A phenylalanine, touched by two binder helices at once, was the most distinctive residue of this site on the defective in cullin neddylation protein from Neocallimastigaceae. Beside it ran a helical surface rich in leucine and tyrosine. None of the binders described here was made or assayed, and all structures and binding effects are predictions.

The target sequence was: MDALQMGYFEYDEWLKGMKKMGTDSLDKLKQKLPELGNYLQDPVFFKNLYKYSYNFAKIDNQKYIDLEVAIGLWNILLNEENCPIIHSFIEFLNVKQSVKVINKDQWSNFLEFSHNIPSDLNTYDDAGAWPVLFDEYILYLKERQQQ

The starting minibinder, of 91 residues, was: NEYERIRRVVKLIMRKFIRDGGDDPEAMMFVLVTLLKLLRRGYSSLFRILARFFRPFLELHDRRRRRGGDDDDDDEEEKLEKELEEEFEKQ

This is the structural model for those sequences.
């Protein structure tokens, strides 16, 4: 796959590579997939892919995705390396049940929010531009600290 | 419960890719990244399902691009969706 060094996958080159694979195509795919790792290390590339994924997970013309679908998609895309709070945030969603669906604004802002949480939670600005759901998460964390 | 959430999402991703993903390089990239993540996490069954349907779908959409859509292409899409549903019912 010669196009992997250009910063974007070319559809035709990946299609040609897939067509060249024979009866052992699963093994050859497993061999090629790690090459994607370099693109995933680029924060701009990953942010664009992350934002795109919301539209891909929607069914038909829904304006939102079900909470369980959103959690599953977060579990695929995020881990402690690229989103240290991911397990804590999913725990919050399951415990508090503040929402039943995730809208595009919540999805799109979550990754950036996760990288901008202050180490001292008392300095968090709950009057700022983040969705209200994230204010509720911060409150949840503060309550857990007092226990 | 994490596996079941991921399994449901993988099914939705593949169904959406079959229906809408043909000429969208971002859709192909997203499916490839999903494959990588499943592979690294050790979800072997989900990886094999997604990988199995990925190539026939790309071939279907390549034919549609070359010829435009026709009734045989619509029938093949319906067949792929049915096979996908059957494969997930086995899991």
């Amino acid at each position: 796959m010669d196009a992997l060094q250009m910063g974007y996958f070319e559809y035709d080159e990946w299609l040609k590579g897939m067509k060249k694979m024979g009866t052992d195509s699963l093994d050859k795919l497993k061999q090629k997939l790690p090459e994607l790792g370099n693109y995933l290390q680029d924060p701009v590339f990953f942010k664009n892919l992350y934002k795109y994924s919301y539209n891909f997970a929607k069914i038909d013309n829904q304006k939102y995705i079900d909470l369980e679908v959103a959690i599953g998609l977060w579990n695929i895309l995020l881990n402690e390396e690229n989103c240290p709070i991911i397990h804590s945030f999913i725990e919050f969603l399951n415990v508090k049940q503040s929402v039943k669906v995730i809208n595009k604004d919540q999805w799109s802002n979550f990754l950036e929010f996760s990288h901008n949480i202050p180490s001292d939670l008392n300095t968090y600005d709950d009057a700022g531009a983040w969705p209200v759901l994230f204010d509720e998460y911060i409150l949840y964390l503060k309550e857990r600290q007092q226990q | 419960n994490e596996y079941e959430r991921i399994r449901r999402v993988v099914k939705l991703i593949m169904r959406k890719f079959i229906r809408d993903g043909g000429d969208d390089p971002e859709a192909m990239m997203f499916v490839l990244v999903t494959l990588l993540k499943l592979l690294r996490r050790g979800y072997s069954s989900l990886f094999r399902i997604l990988a199995r349907f990925f190539r026939p779908f790309l071939e279907l959409h390549d034919r549609r691009r070359r010829r435009g859509g026709d009734d045989d292409d619509d029938d093949e899409e319906e067949k792929l969706e049915k096979e996908l549903e059957e494969e997930f019912e086995k899991q």

The binder's second helix lay along the middle of the site, with Phe30 against target Leu49, Phe56, Leu73 and their neighbors. Its first helix covered target Phe56 and Ile76, while its third reached target Leu15, Met18 and Leu33. Each mutant was compared with the best design up to that point, called the parent sequence, and edits were carried forward only if they improved on it.

E26K and L58M changed binder residues resting on target Tyr52 and Leu15, respectively. The modelled interaction stayed about the same. Lys26 kept target Tyr52 and added Leu4, while Met58 lay against target Lys19. The charge reversal was perhaps tolerated because either side chain can offer methylene groups to a tyrosine ring.

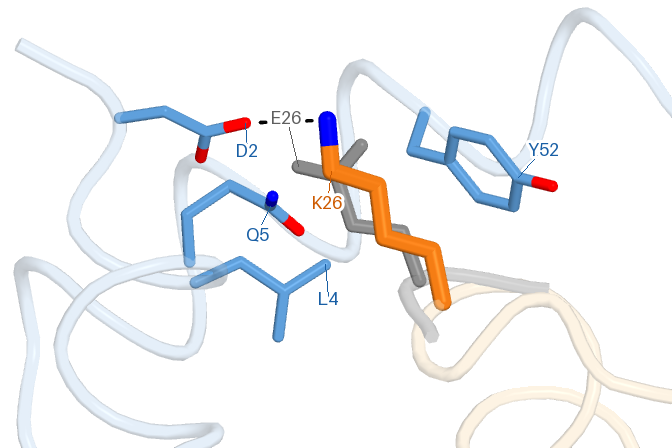
E26K is shown with the old side chain gray, the new one orange, and target residues including Leu4 and Tyr52 blue. Here and below, any dashes link polar atoms that lie close in one sampled model; only those that persist from model to model count as bonds in the text.

L12S and F54L shrank binder side chains that touched target Val69 and Met18. The calculation had no real preference. Neither new residue held a steady contact, which suggested that these two hydrophobic contacts were dispensable.

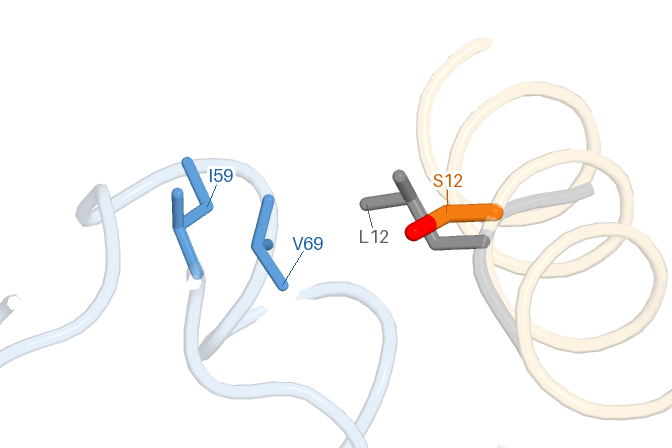
L12S is shown beside target Ile59 and Val69.

I13K and L35E put charges where the binder met target Phe56 and Leu33. This mutant was strongly disfavored by the calculation, and no reliable bound arrangement emerged. Burying a charge against nonpolar side chains costs hydration, a plausible penalty at either position.

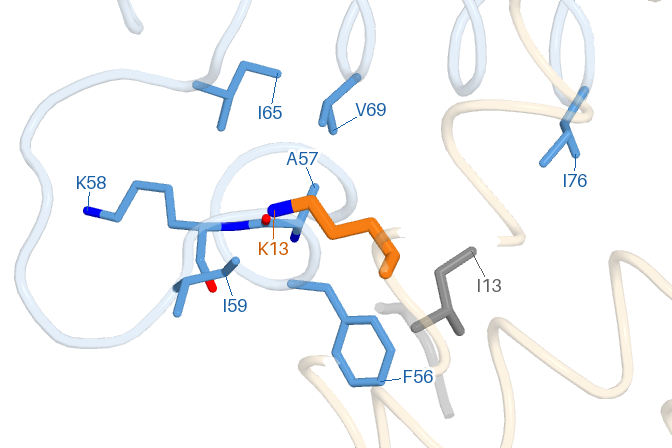
I13K is laid onto the parent's pose, near target Phe56, Ile59 and Val69.

L32R replaced a binder leucine lying on target Trp14 and Leu33, and F54Y added a hydroxyl to the ring on target Met18. Predicted binding was essentially unchanged. Arg32 lay against target Trp14 and Leu36 and formed a salt bridge with Glu10, while Tyr54 retained the methionine contact. Arginine's long stem probably stood in for leucine while its charged tip found a partner.

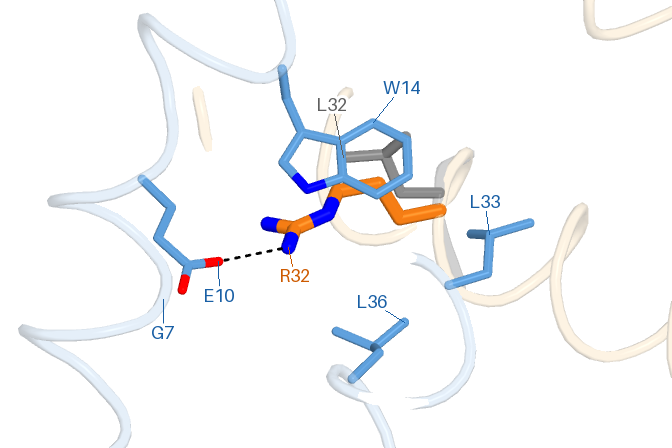
L32R appears with target Glu10, Trp14, Leu33 and Leu36.

V9W enlarged a binder valine nestled among target Val69, Gly72, Leu73 and Ile76, and R48E reversed a charge beside target Leu26. The modelled interaction became weaker. Trp9 reached target Phe56 in place of Val69, Glu48 only grazed the leucine, and binder Arg5 lost its salt bridge to target Glu68 as binder Arg8 gained one. The bulky indole may have disturbed the seating of the first helix.

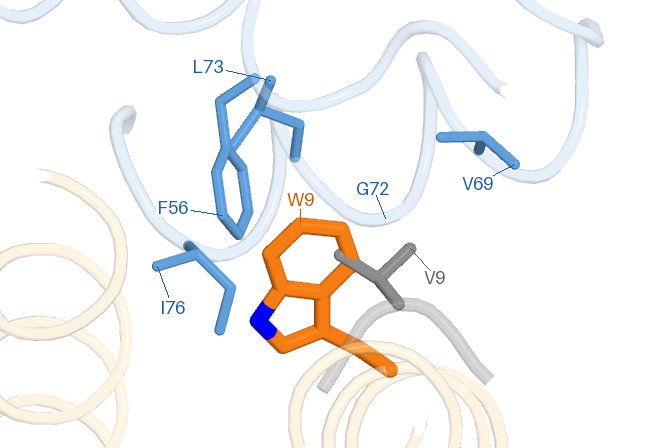
V9W is drawn among target Phe56, Val69, Gly72, Leu73 and Ile76.

M29Y and L32F introduced rings at binder Met29, which touched target Phe9, Leu36 and Phe45, and at Leu32, on target Trp14 and Leu33. The calculation rated the mutant level with the parent sequence. Tyr29 hydrogen-bonded to the target backbone at Gly7 and Tyr11, and Phe32 met target Trp14, Met18 and Leu36. This region apparently had room for aromatic residues without rewarding them.

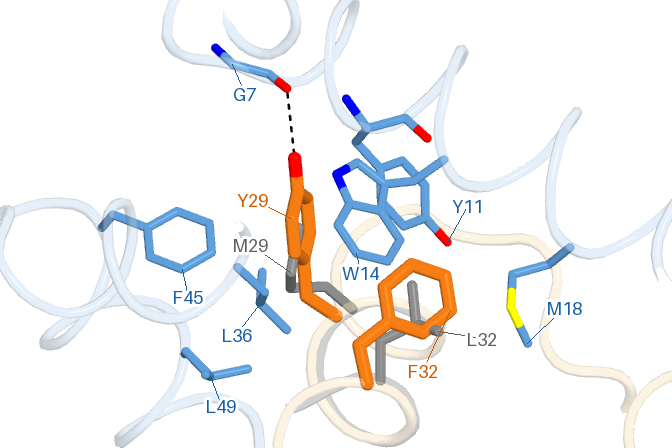
M29Y and L32F are shown with target Gly7, Tyr11, Trp14, Met18 and Phe45.

R5N and R65Q neutralized two binder arginines. Arg5 had paired with target Glu68 and contacted Ile71 and Asn94, while Arg65 had paired with target Asp12 and leaned on Tyr11. The mutant was predicted to bind more tightly and became the parent sequence. Asn5 kept only target Ile71, and Gln65 had no steady partner, but binder Lys16 and Lys37 gained hydrogen bonds to the target backbone at Phe56 and Asn75. Exposed salt bridges often contribute little, and these new bonds may have outweighed them.

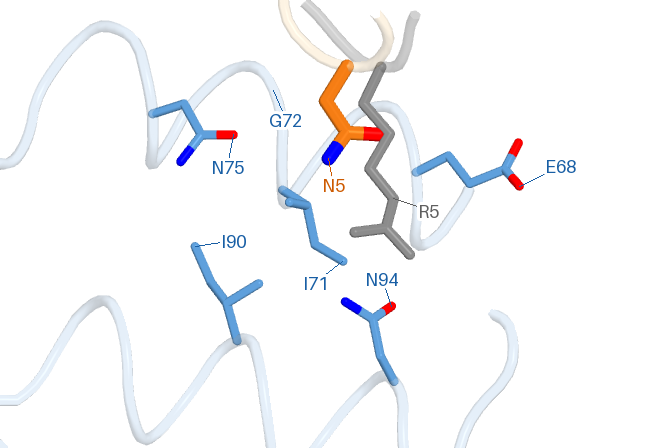
R5N is shown near target Glu68, Ile71 and Asn94.

K16E altered the binder lysine now bonded to the backbone of target Phe56 and Lys58, and L35F enlarged the leucine on target Leu33. Predicted binding was much weaker. Glu16 still touched target Phe56 but made neither hydrogen bond, as expected of a carboxylate, which cannot donate to backbone carbonyls. Phe35 added target Leu29, although its bulk could also have contributed to the decline.

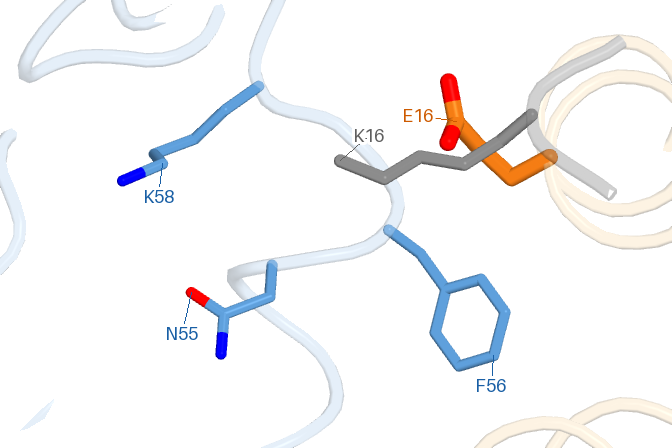
K16E appears beside target Asn55, Phe56 and Lys58.

F54Y, at the binder's contact with target Met18, recurred alongside D72E, at a position with no steady target partner. Little changed in the modelled interaction. Tyr54 merely brushed target Met18 and Met21, and Glu72 remained unengaged, consistent with both positions being peripheral.

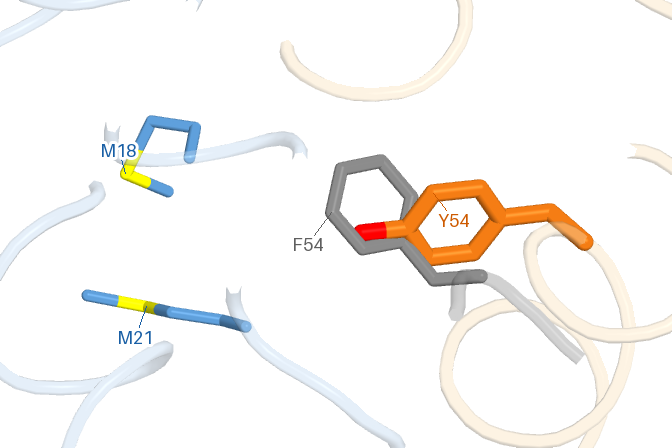
F54Y is drawn with target Met18 and Met21.

F17M changed a binder residue that no longer held a steady contact, and E26Y one that rested on target Tyr52. The pair was neither favored nor disfavored by the calculation. Met17 reached target Phe56, and Tyr26 touched target Asn48 and Tyr52. Binder Asp24 and Ala27, however, lost their hydrogen bonds to target Tyr52, possibly cancelling the added packing.

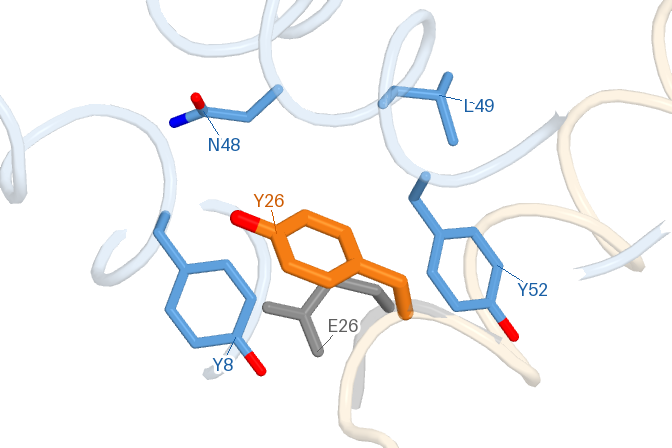
E26Y is shown among target Tyr8, Asn48, Leu49 and Tyr52.

P25F and F47W enlarged binder Pro25, on target Tyr11, and binder Phe47, on target Leu29, Lys30 and Leu33. The mutant was predicted to bind far more weakly and could not be placed on the target with confidence. Proline may have helped to start the second helix, or the larger rings may not have fitted, but no contacts were available to decide.

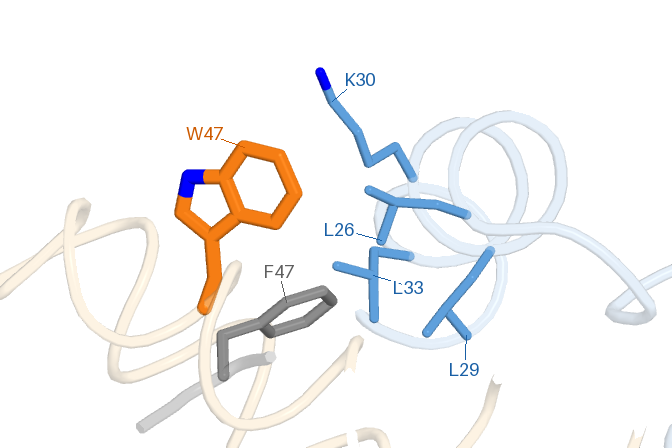
F47W is shown with target Leu26, Leu29, Lys30 and Leu33.

L35V shortened the binder leucine on target Leu33, and R55Y replaced an arginine that skimmed target Lys19 and Met21. The calculation disfavored the combination. Val35 kept its partner, while Tyr55 bonded to the backbone of target Met18 and touched Gly22 and Thr23. Binder Leu39 lost target Leu33, so looser packing there may have outweighed the tyrosine's gains.

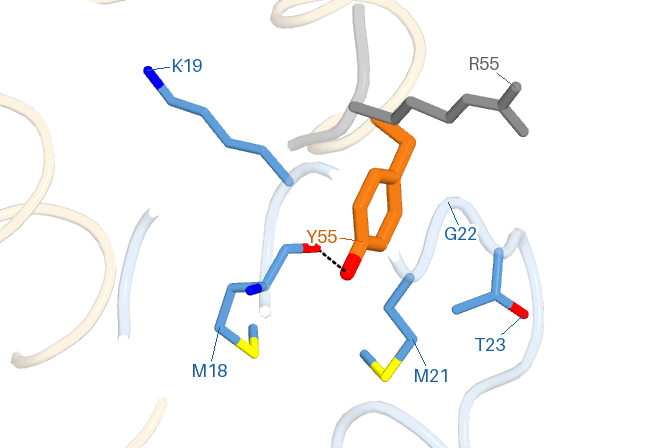
R55Y appears near target Met18, Gly22 and Thr23.

D20E and E59K changed two binder residues with no steady target contact. The modelled interaction grew stronger, and both edits entered the parent sequence. Neither new side chain engaged the target steadily, so direct contacts did not explain the gain. Glutamate's greater helix propensity relative to aspartate, or the shift in overall charge, might have helped.

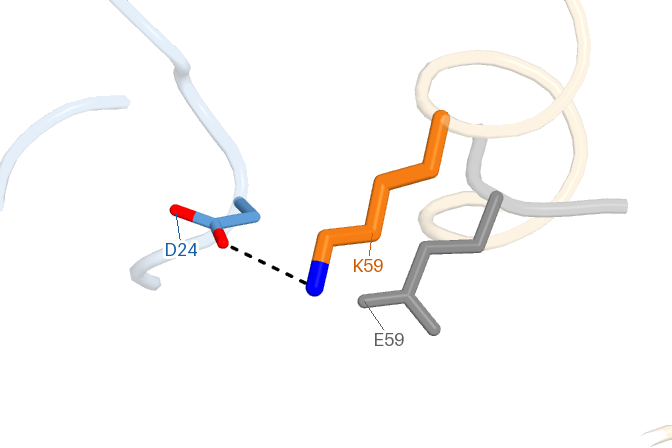
E59K is shown with target Asp24, the earlier binder being laid onto the mutant's pose.

E26D shortened a binder glutamate that now hydrogen-bonded to target Tyr8 and touched Tyr52, while R48E altered a marginal contact with target Leu26. Predicted binding held about level. Asp26 kept only target Tyr52, and Glu48 had no steady partner. The hydrogen bond therefore seemed expendable, and the tolerance of R48E pointed to V9W as the likelier cause of the earlier loss.

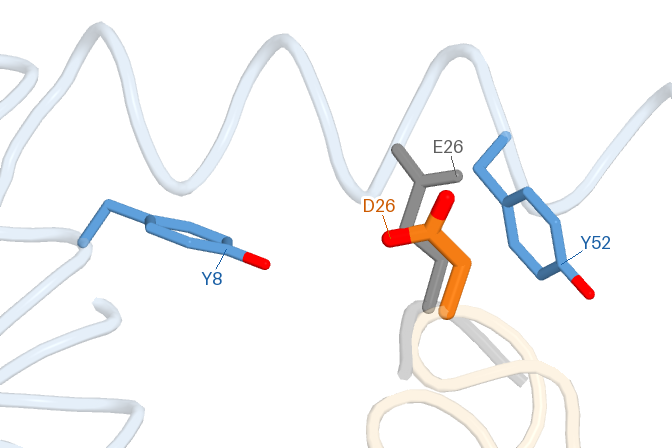
E26D is drawn beside target Tyr8 and Tyr52.

A27E and M29V changed binder Ala27, whose backbone bonded to target Tyr52, and binder Met29, set among target Tyr8, Tyr11, Phe45 and Leu49. The modelled interaction weakened sharply. The binder shifted, leaving Glu27 against target Phe56 and Val29 without a steady contact. Valine was probably too short for the pocket, and a charge beside the phenyl ring may have added a penalty.

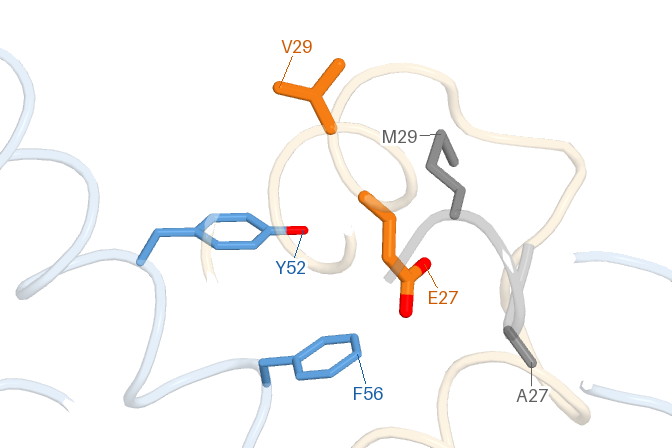
M29V and A27E are shown with target Tyr52 and Phe56, the earlier binder being laid onto the mutant's pose.

M29L changed the same pocket-filling methionine, and R63K a binder residue with no steady partner. The calculation scarcely distinguished this mutant from the parent sequence. Leu29 retained target Tyr11, Phe45 and Leu49, and Lys63 stayed unengaged. Like tyrosine, leucine apparently had the reach that valine lacked.

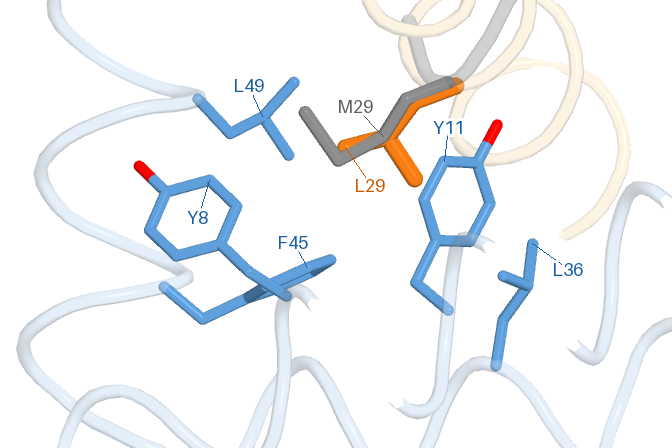
M29L appears among target Tyr8, Tyr11, Phe45 and Leu49.

I6V trimmed the binder isoleucine on target Asn75 and Ile76, and R55L replaced an arginine now grazing target Asp24, Ser25 and Leu26. Weaker binding was predicted. Val6 lost target Asn75, as did binder Lys37, whereas Leu55 settled against target Thr23, Ser25 and Leu29. The loosening at the asparagine was one plausible cause, but both mutants lacking binder Arg55 were disfavored, so its charge may also have mattered.

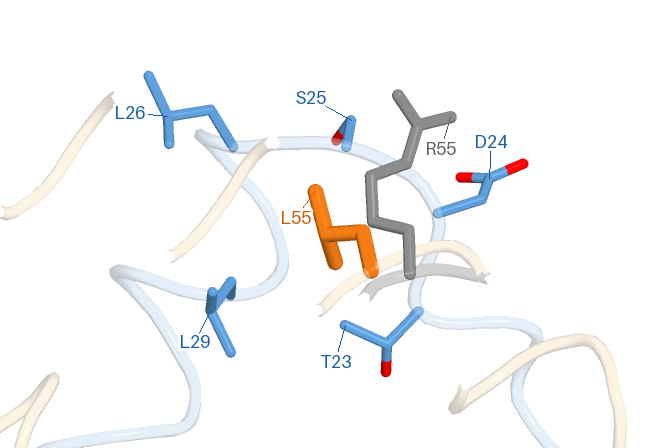
R55L is shown near target Thr23, Ser25 and Leu29.

The best design overall carried R5N, D20E, E59K and R65Q. It was predicted to bind far more tightly than the starting design, with a confidently modelled interface.

Its sequence was: NEYENIRRVVKLIMRKFIREGGDDPEAMMFVLVTLLKLLRRGYSSLFRILARFFRPFLKLHDRRQRRGGDDDDDDEEEKLEKELEEEFEKQ

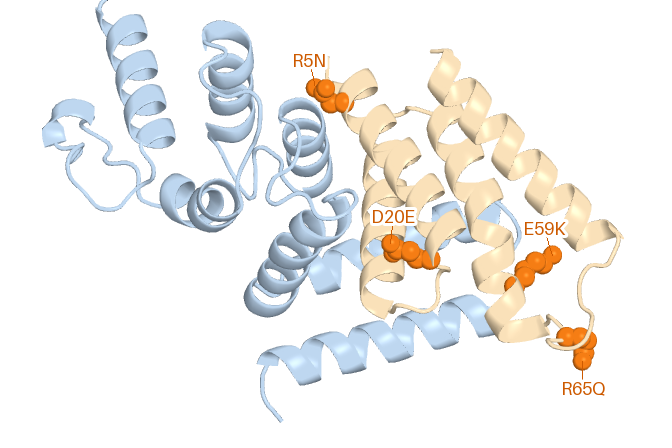
The whole final complex is shown with the target pale blue, the binder pale orange, and side chains differing from the start as orange spheres.

Taken together, the predictions favored a binder with a closely fitted hydrophobic face. Binder Phe30 and Ile13 met target Phe56, binder Ile6 and the compact Val9 met target Ile76, and binder Leu35, Leu39 and Phe47 gathered around target Leu33. Binder position 29 suited a side chain with reach, whether methionine, leucine or tyrosine, and lysines at 16 and 37 supplied hydrogen bonds to the target backbone. Binder positions 12, 26, 32 and 54 were permissive, and the predicted gains came from polar edits at or beyond the rim.

Because edits came in pairs, individual liabilities remained inferences. The predictions nonetheless argued against charges at binder positions 13, 27 and 35, an acid at 16, larger rings at 9, 25 and 47, valine at 6 or 29, resizing Leu35, and replacing Arg55 with a hydrophobic residue.